# Tuning a nanobody against a bacterial immunity protein 35 domain

The target is a bacterial immunity protein 35 domain-containing protein. Its site is a helix bearing aromatic and acidic side chains, together with neighbouring strands and loops.

Target sequence: MIQTWYEVWVDESTTIPYVLFICPDPSFSGGILVIDPKQDNKVIQRLGDYDKAVFWLTEDEYTRVDGRMAVD

Starting nanobody sequence: EVQLVESGGGLVQPGGSLTLSCAASGFDLSRFTMAWYRQAPGKKRELVAGITRNGFTLYMDSVKGRFTISRDNAKNSVYLQMNSLRAEDTAVYYCAARLRRGDYLRTYWGQGTLVTVSS

Folding the sequences together gives this model.
Amino acid sequence: MIQTWYEVWVDESTTIPYVLFICPDPSFSGGILVIDPKQDNKVIQRLGDYDKAVFWLTEDEYTRVDGRMAVD
Amino acid sequence: EVQLVESGGGLVQPGGSLTLSCAASGFDLSRFTMAWYRQAPGKKRELVAGITRNGFTLYMDSVKGRFTISRDNAKNSVYLQMNSLRAEDTAVYYCAARLRRGDYLRTYWGQGTLVTVSS
């Protein structure tokens, strides 16, 4: 599946930080996938736009790490 | 003992303004994401605006620029300033307190306050 960018989001509220990725949803323009690398890159949530994805992540105390990463 | 009490609903003409208030009792609102939802007759309840514990806000597209959510943790309250009201904003508005951690989600709901925008 081809994405143009991804972001790394981290929950540091536990002893071992939990990491999620977000990237564009290829099936919906403007949509965002939330991916859990610890669950074999399972898509755990789909959001209709970036603001909704940020709200969903920050509700659960995630913060963005180092901004947006480009993918060719 | 946990309660969310909305107030400020009423009848208003198109183009008018209202401020909705939501006061929490029995818990510390500062530990929750707060949101306003609305439900019009025959429609599903929909998120109108939300504000996280650290102040990040989200608005549905149709209310952006017209509505403003805010919280005052010292007063244990959340507000919705509604400007430039339209007939389509007519609904029962609900205050909600959301606590989400991983797969865990708990939501406390208020009883609702009716906003009617007559044309």
């Amino acid at each position: 599946m081809i994405q143009t960018w991804y972001e790394v989001w981290v929950d540091e509220s536990t002893t071992i930080p939990y990491v999620l990725f977000i990237c564009p949803d290829p099936s919906f323009s403007g949509g965002i996938l939330v991916i859990d690398p610890k669950q074999d890159n399972k898509v755990i949530q789909r959001l209709g736009d970036y603001d909704k994805a940020v709200f969903w992540l920050t509700e659960d105390e995630y913060t963005r790490v180092d901004g947006r990463m480009a993918v060719d | 003992e946990v309660q969310l009490v909305e107030s400020g609903g009423g009848l208003v003409q198109p183009g008018g303004s209202l401020t909705l208030s939501c006061a929490a009792s029995g818990f510390d609102l500062s530990r929750f994401t707060m949101a306003w939802y609305r439900q019009a007759p025959g429609k599903k309840r929909e998120l109108v605006a939300g504000i996280t514990r650290n102040g990040f806000t989200l608005y549905m597209d149709s209310v952006k620029g017209r509505f403003t959510i805010s919280r005052d943790n010292a007063k244990n309250s959340v507000y919705l300033q509604m400007n430039s009201l339209r007939a389509e904003d007519t609904a029962v508005y609900y205050c909600a307190a959301r606590l989400r951690r991983g797969d865990y989600l708990r939501t406390y709901w208020g009883q609702g306050t009716l906003v009617t925008v007559s044309s």

All structures and outcomes here come from computed predictions of the interface, and none has been checked by experiment. Mutations are always in the binder, whose binding loops are CDR1, CDR2 and CDR3, and each chain is numbered sequentially as shown. Every mutant is made from and compared with the running best, initially the starting nanobody.

## Mutant 1

Q: What does T52V in CDR2 do?

A: Predicted affinity falls sharply. Binder T52 rests against target F55 and T58, and with valine the complex cannot be modelled reliably. Valine is similar in size but lacks the hydroxyl; the contacts do not explain so large a loss. The starting design stays.

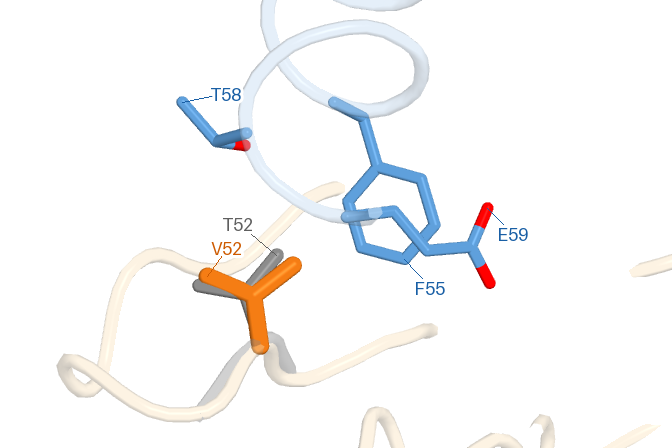
T52V laid onto the earlier pose near target F55, T58 and E59, with the old side chain gray, the new one orange and target residues blue. In every panel, a dashed line is a polar contact in that particular model; the description keeps to bonds found in a majority of the models.

## Mutant 2

Q: What if T52V comes with R101K and G102R in CDR3?

A: Predicted affinity rises, making this the running best. Binder V52 touches target F55, T58 and now E59. Binder K101 keeps the salt bridge to target D11 and hydrogen bond to S13, but trades D60 for E61. Binder R102 retains the backbone hydrogen bond to target D60, while its side chain pairs with D11 and lies against Y18. The CDR3 changes apparently compensate for the valine, though their shares are unknown.

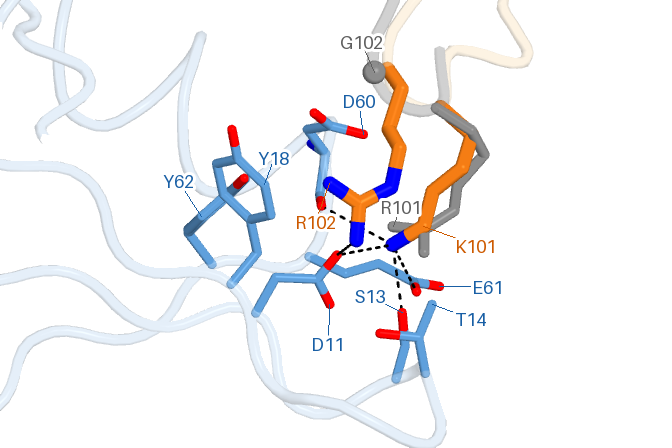
R101K and G102R among target D11, S13, Y18, D60 and E61.

## Mutant 3

Q: How does R53M in CDR2 fare with R100L and K101F in CDR3?

A: There is a large fall in predicted affinity, and the mutant is dropped. The original residues form salt bridges with target D11, E59, D60 and E61. Hydrophobic replacements cannot pair with these acids, which may be why no dependable binding arrangement emerges.

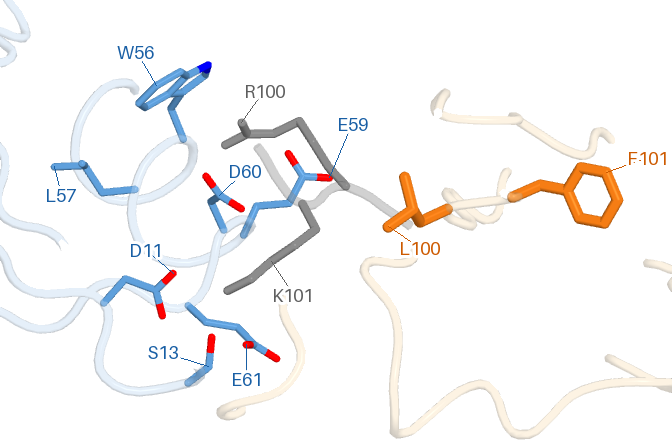
R100L and K101F laid onto the earlier pose near target D11, W56, E59, D60 and E61.

## Mutant 4

Q: What follows from R53S in CDR2 plus K101R in CDR3?

A: Predicted affinity falls steeply, so the running best stands. The binder's placement becomes uncertain. Arginine at 101 makes salt bridges in the starting design, so losing binder R53's bridge to target E61 is the likelier cause, although neither change is isolated.

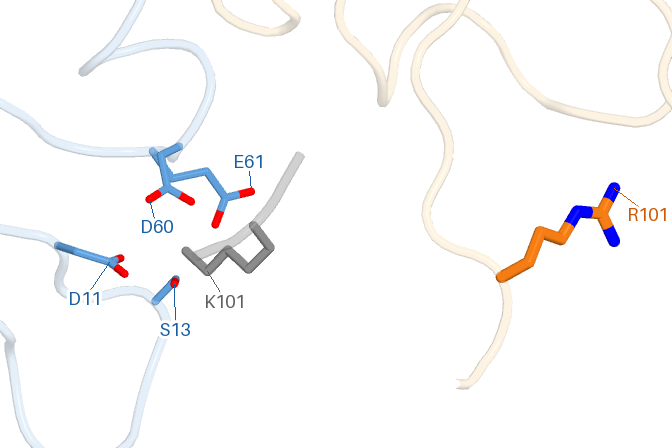
K101R laid onto the earlier pose near target D11, S13, D60 and E61.

## Mutant 5

Q: What is the effect of T57R in CDR2 with D103L in CDR3?

A: Predicted affinity rises, and both are carried forward. Binder T57 grazes target F55, whereas R57 has no lasting partner. Binder D103 makes no stable contact, but L103 settles against target W56, plausibly a better match than an acid for this aromatic, acidic surface. Nearby, binder K101 and R102 gain salt bridges to target D60 and D36, respectively, while binder R100 loses target D60 and binder K101 loses target S13. Neither mutation can be credited alone.

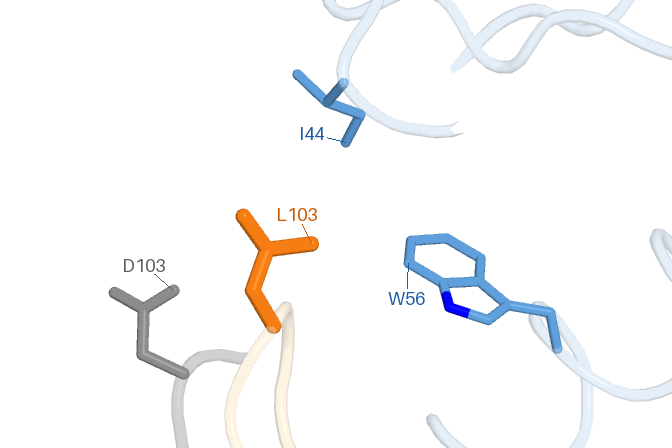
D103L beside target I44 and W56.

## Mutant 6

Q: How does N54S in CDR2 compare?

A: It raises predicted affinity and joins the running best. Binder N54 only brushes target T58, and the smaller serine makes no persistent contact, so the contacts leave this gain unexplained.

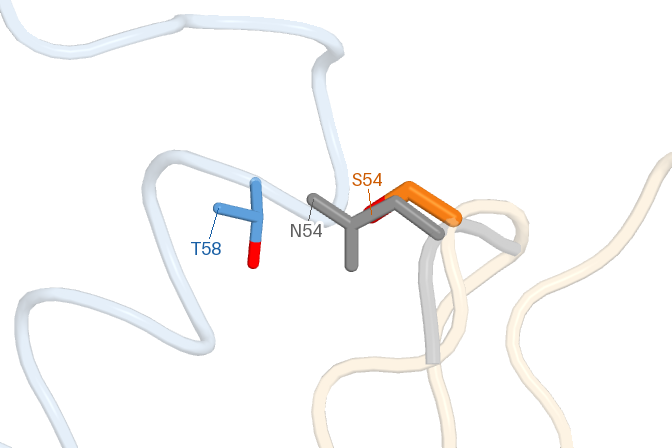
N54S near target T58.

## Mutant 7

Q: What happens with R53S in CDR2 and R100E and R102K in CDR3?

A: Predicted affinity falls a long way, and none is kept. Binder R53, R100 and R102 pair with target E61, E59 and D36, respectively, while the mutant has no trustworthy pose. Lysine preserves a charge, but serine removes one, and glutamate probably repels target E59.

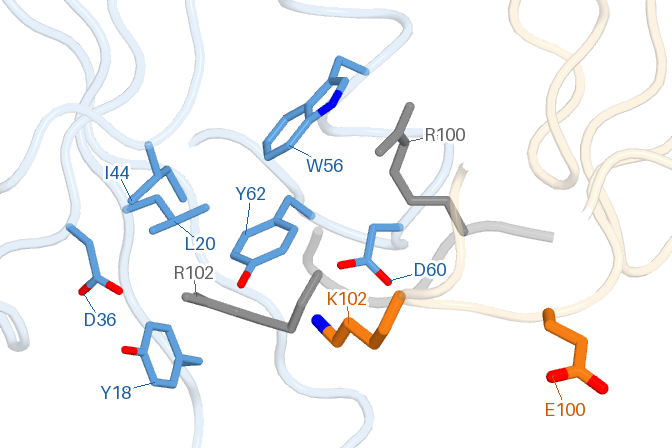
R102K and R100E laid onto the earlier pose near target Y18, D36, W56 and D60.

## Mutant 8

Q: Where does F56S in CDR2 lead when combined with R100N and L105M in CDR3?

A: It leads to a large fall in predicted affinity, and the mutant is discarded. Binder F56 covers target D51, V54 and F55, binder R100 engages target W56 and E59, and binder L105 just skims E59. The mutant cannot be placed reliably, perhaps because it gives up both an aromatic ring and a positive charge.

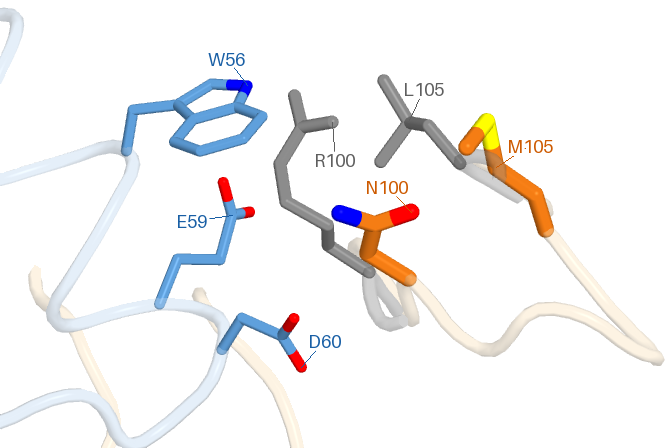
R100N and L105M laid onto the earlier pose near target W56, E59 and D60.

## Mutant 9

Q: What do T33K in CDR1 and V52Y in CDR2 do together?

A: Predicted affinity falls heavily, leaving the running best unchanged. Binder T33 and V52 both sit against target F55 and E59. Larger side chains may crowd the helix, but there is no reliable model of the mutant to confirm this.

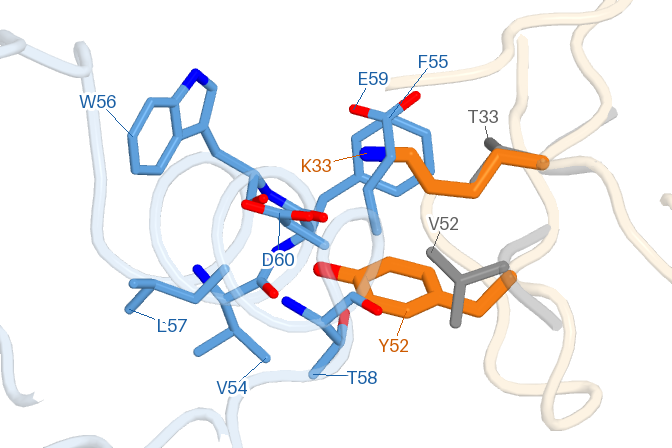
V52Y and T33K laid onto the earlier pose near target F55, T58 and E59.

## Mutant 10

Q: How does T33R in CDR1 fare alongside R53H in CDR2?

A: The pair is rejected, as predicted affinity falls sharply and the pose becomes doubtful. Arginine may be too long for binder T33's place against target F55 and E59. Histidine, shorter than arginine and mostly neutral, is unlikely to preserve the salt bridge to target E61.

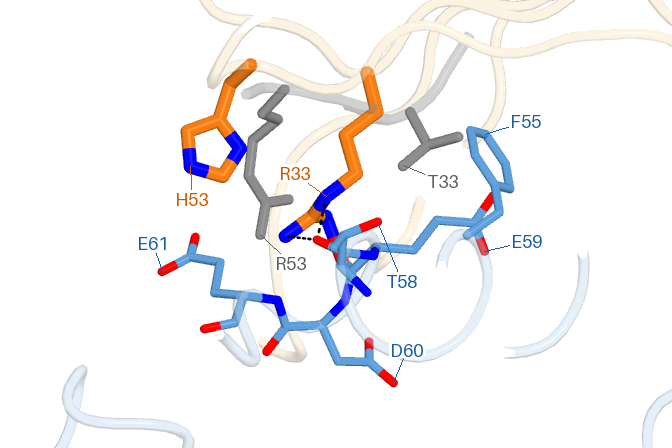
T33R and R53H with target F55, E59 and E61.

## Mutant 11

Q: What comes of F56Y in CDR2?

A: Predicted affinity holds about level, and the running best keeps F56. Tyrosine maintains the ring's contact with target V54 and F55 and hydrogen-bonds to D51, which phenylalanine simply touches. The cost of taking these polar groups out of water may offset the new bond.

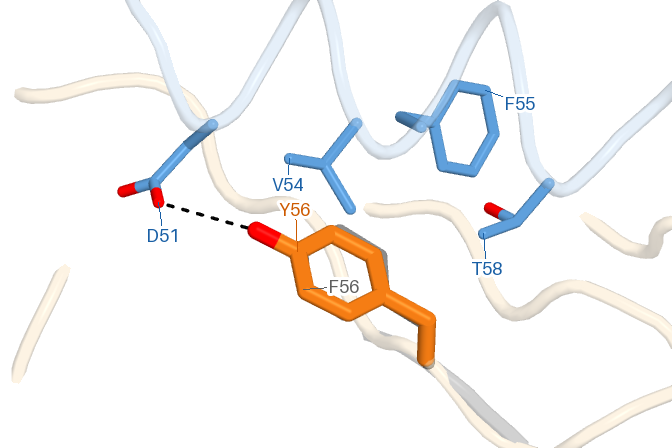
F56Y beside target D51, V54 and F55.

## Mutant 12

Q: What does V52A in CDR2 change?

A: Predicted affinity falls greatly, so valine stays. Binder V52 fits against target F55, T58 and E59, and alanine yields no convincing complex. Removing two methyl groups probably leaves a gap against the helix.

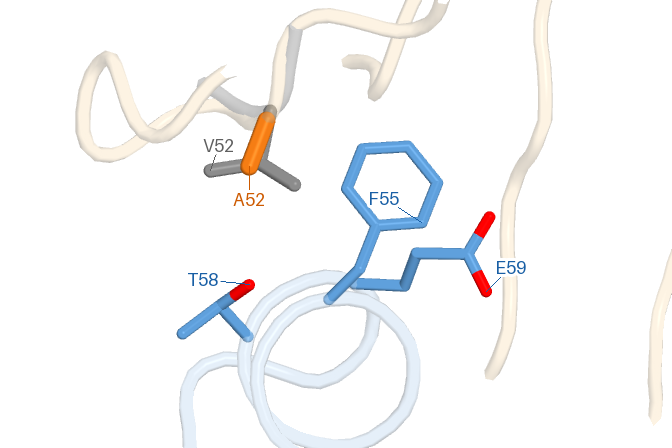
V52A facing target F55, T58 and E59.

## Mutant 13

Q: How does the design respond to R100Y in CDR3?

A: A steep fall in predicted affinity rules it out. Binder R100 lies along target W56 and forms a salt bridge with E59; with tyrosine, the binding mode is unresolved. A ring offers surface but no charge, suggesting that arginine's charge, flexible reach or both matter here.

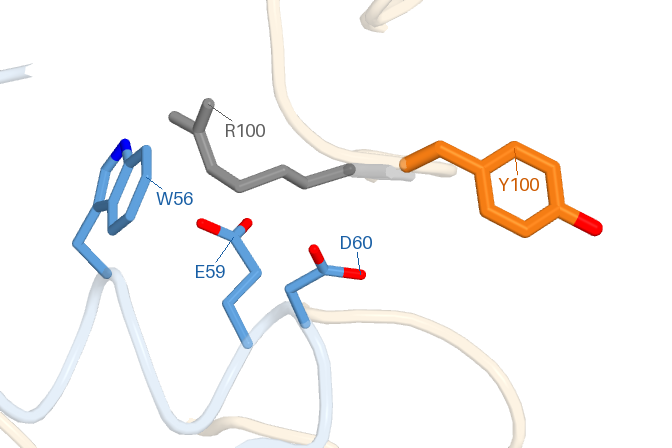
R100Y laid onto the earlier pose near target W56, E59 and D60.

## Mutant 14

Q: What results from I51V, V52I and F56L, all in CDR2?

A: Predicted affinity falls far, and the running best is retained. Binder I51 hardly reaches target F55, whereas binder V52 and F56 press against it. No credible pose is found even though all the replacements are hydrophobic, so shape probably matters on this patch.

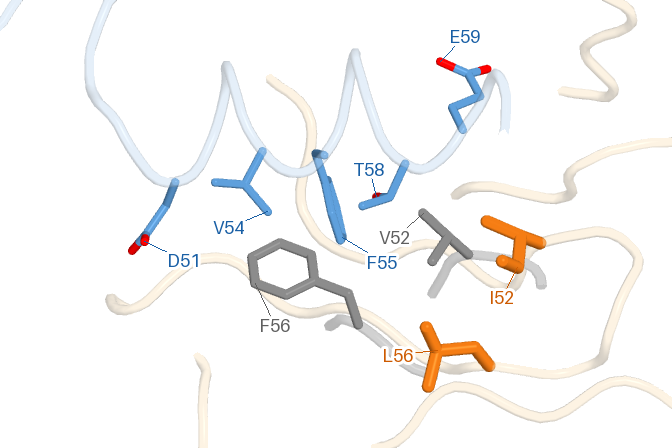
V52I and F56L with target V54, F55, T58 and E59.

## Mutant 15

Q: What about L58I in CDR2 with R100Q and L103N in CDR3?

A: Predicted affinity falls sharply, and the mutant is set aside. Binder I58 preserves contact with target D51, K52 and F55. Binder Q100 still touches target W56 and E59 and hydrogen-bonds to the W56 backbone, but lacks the salt bridge. Binder N103 gives up leucine's contact with target I44 and W56. Elsewhere, binder R102 trades its bridge to target D36 for contact with L20 and I44, and binder F56 loses target D51. Lost charge pairing and lost leucine packing may both contribute.

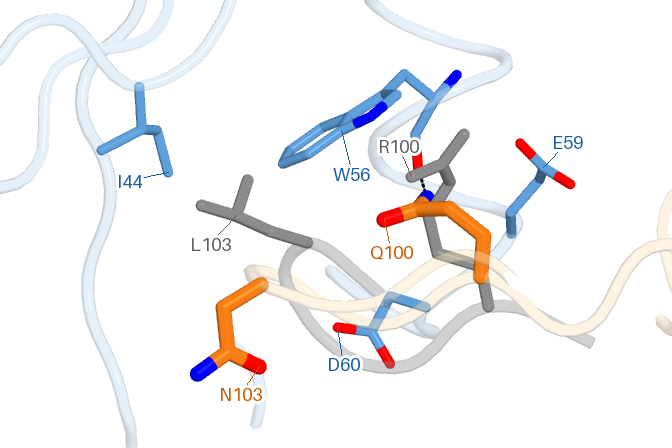
R100Q and L103N near target I44, W56, E59 and D60.

## Mutant 16

Q: How do I51Y and L58E in CDR2 turn out?

A: Predicted affinity falls by a wide margin, and neither is adopted. Binder L58 rests on target D51, K52 and F55, while binder I51 is marginal to the interface. Glutamate may repel target D51, and tyrosine may distort the loop, but the mutant's pose is too uncertain to tell.

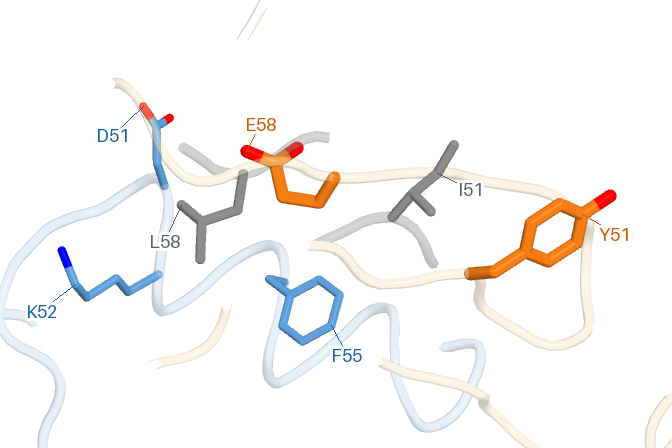
L58E and I51Y with target D51, K52 and F55.

## The overall best

Mutant 6 is the overall best, carrying T52V, N54S, T57R, R101K, G102R and D103L. Its predicted affinity is far above the starting design's, and its interface is modelled with moderate confidence.

Final sequence: EVQLVESGGGLVQPGGSLTLSCAASGFDLSRFTMAWYRQAPGKKRELVAGIVRSGFRLYMDSVKGRFTISRDNAKNSVYLQMNSLRAEDTAVYYCAARLRKRLYLRTYWGQGTLVTVSS

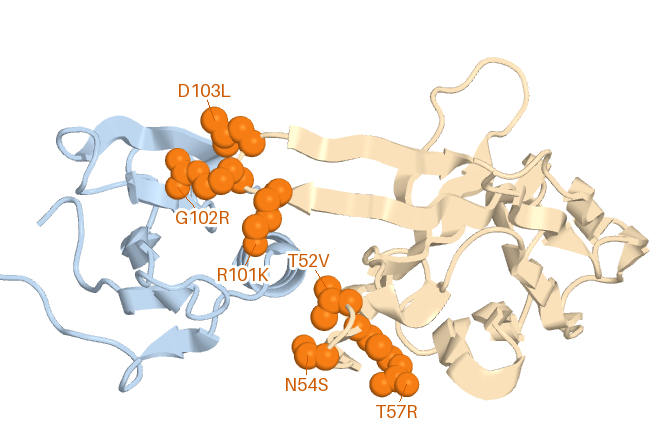
The final complex, with the target pale blue, the binder pale orange and side chains that differ from the start as orange spheres.

## What this target wants

The predictions favor a close fit around target F55, supplied by binder T33, V52, F56 and L58. Phenylalanine and tyrosine serve about equally at binder position 56. Valine beats alanine at 52, but depends on context: it is harmful alone in the starting design and accepted alongside the CDR3 changes.

Around this patch, the predictions favor long, positive side chains. Binder R53 pairs with target E61, framework K64 with target D51, R98 and R100 with target E59, K101 with target D11 and D60, and R102 with target D36. Leucine at binder position 103 adds hydrophobic cover for target I44 and W56.

The predictions argue against removing the charge at binder position 100. Less certainly, because the mutations come in groups, they also disfavor losing binder R53, adding bulk at 33 or 52, removing the ring at 56, and placing acids at 58 or 100.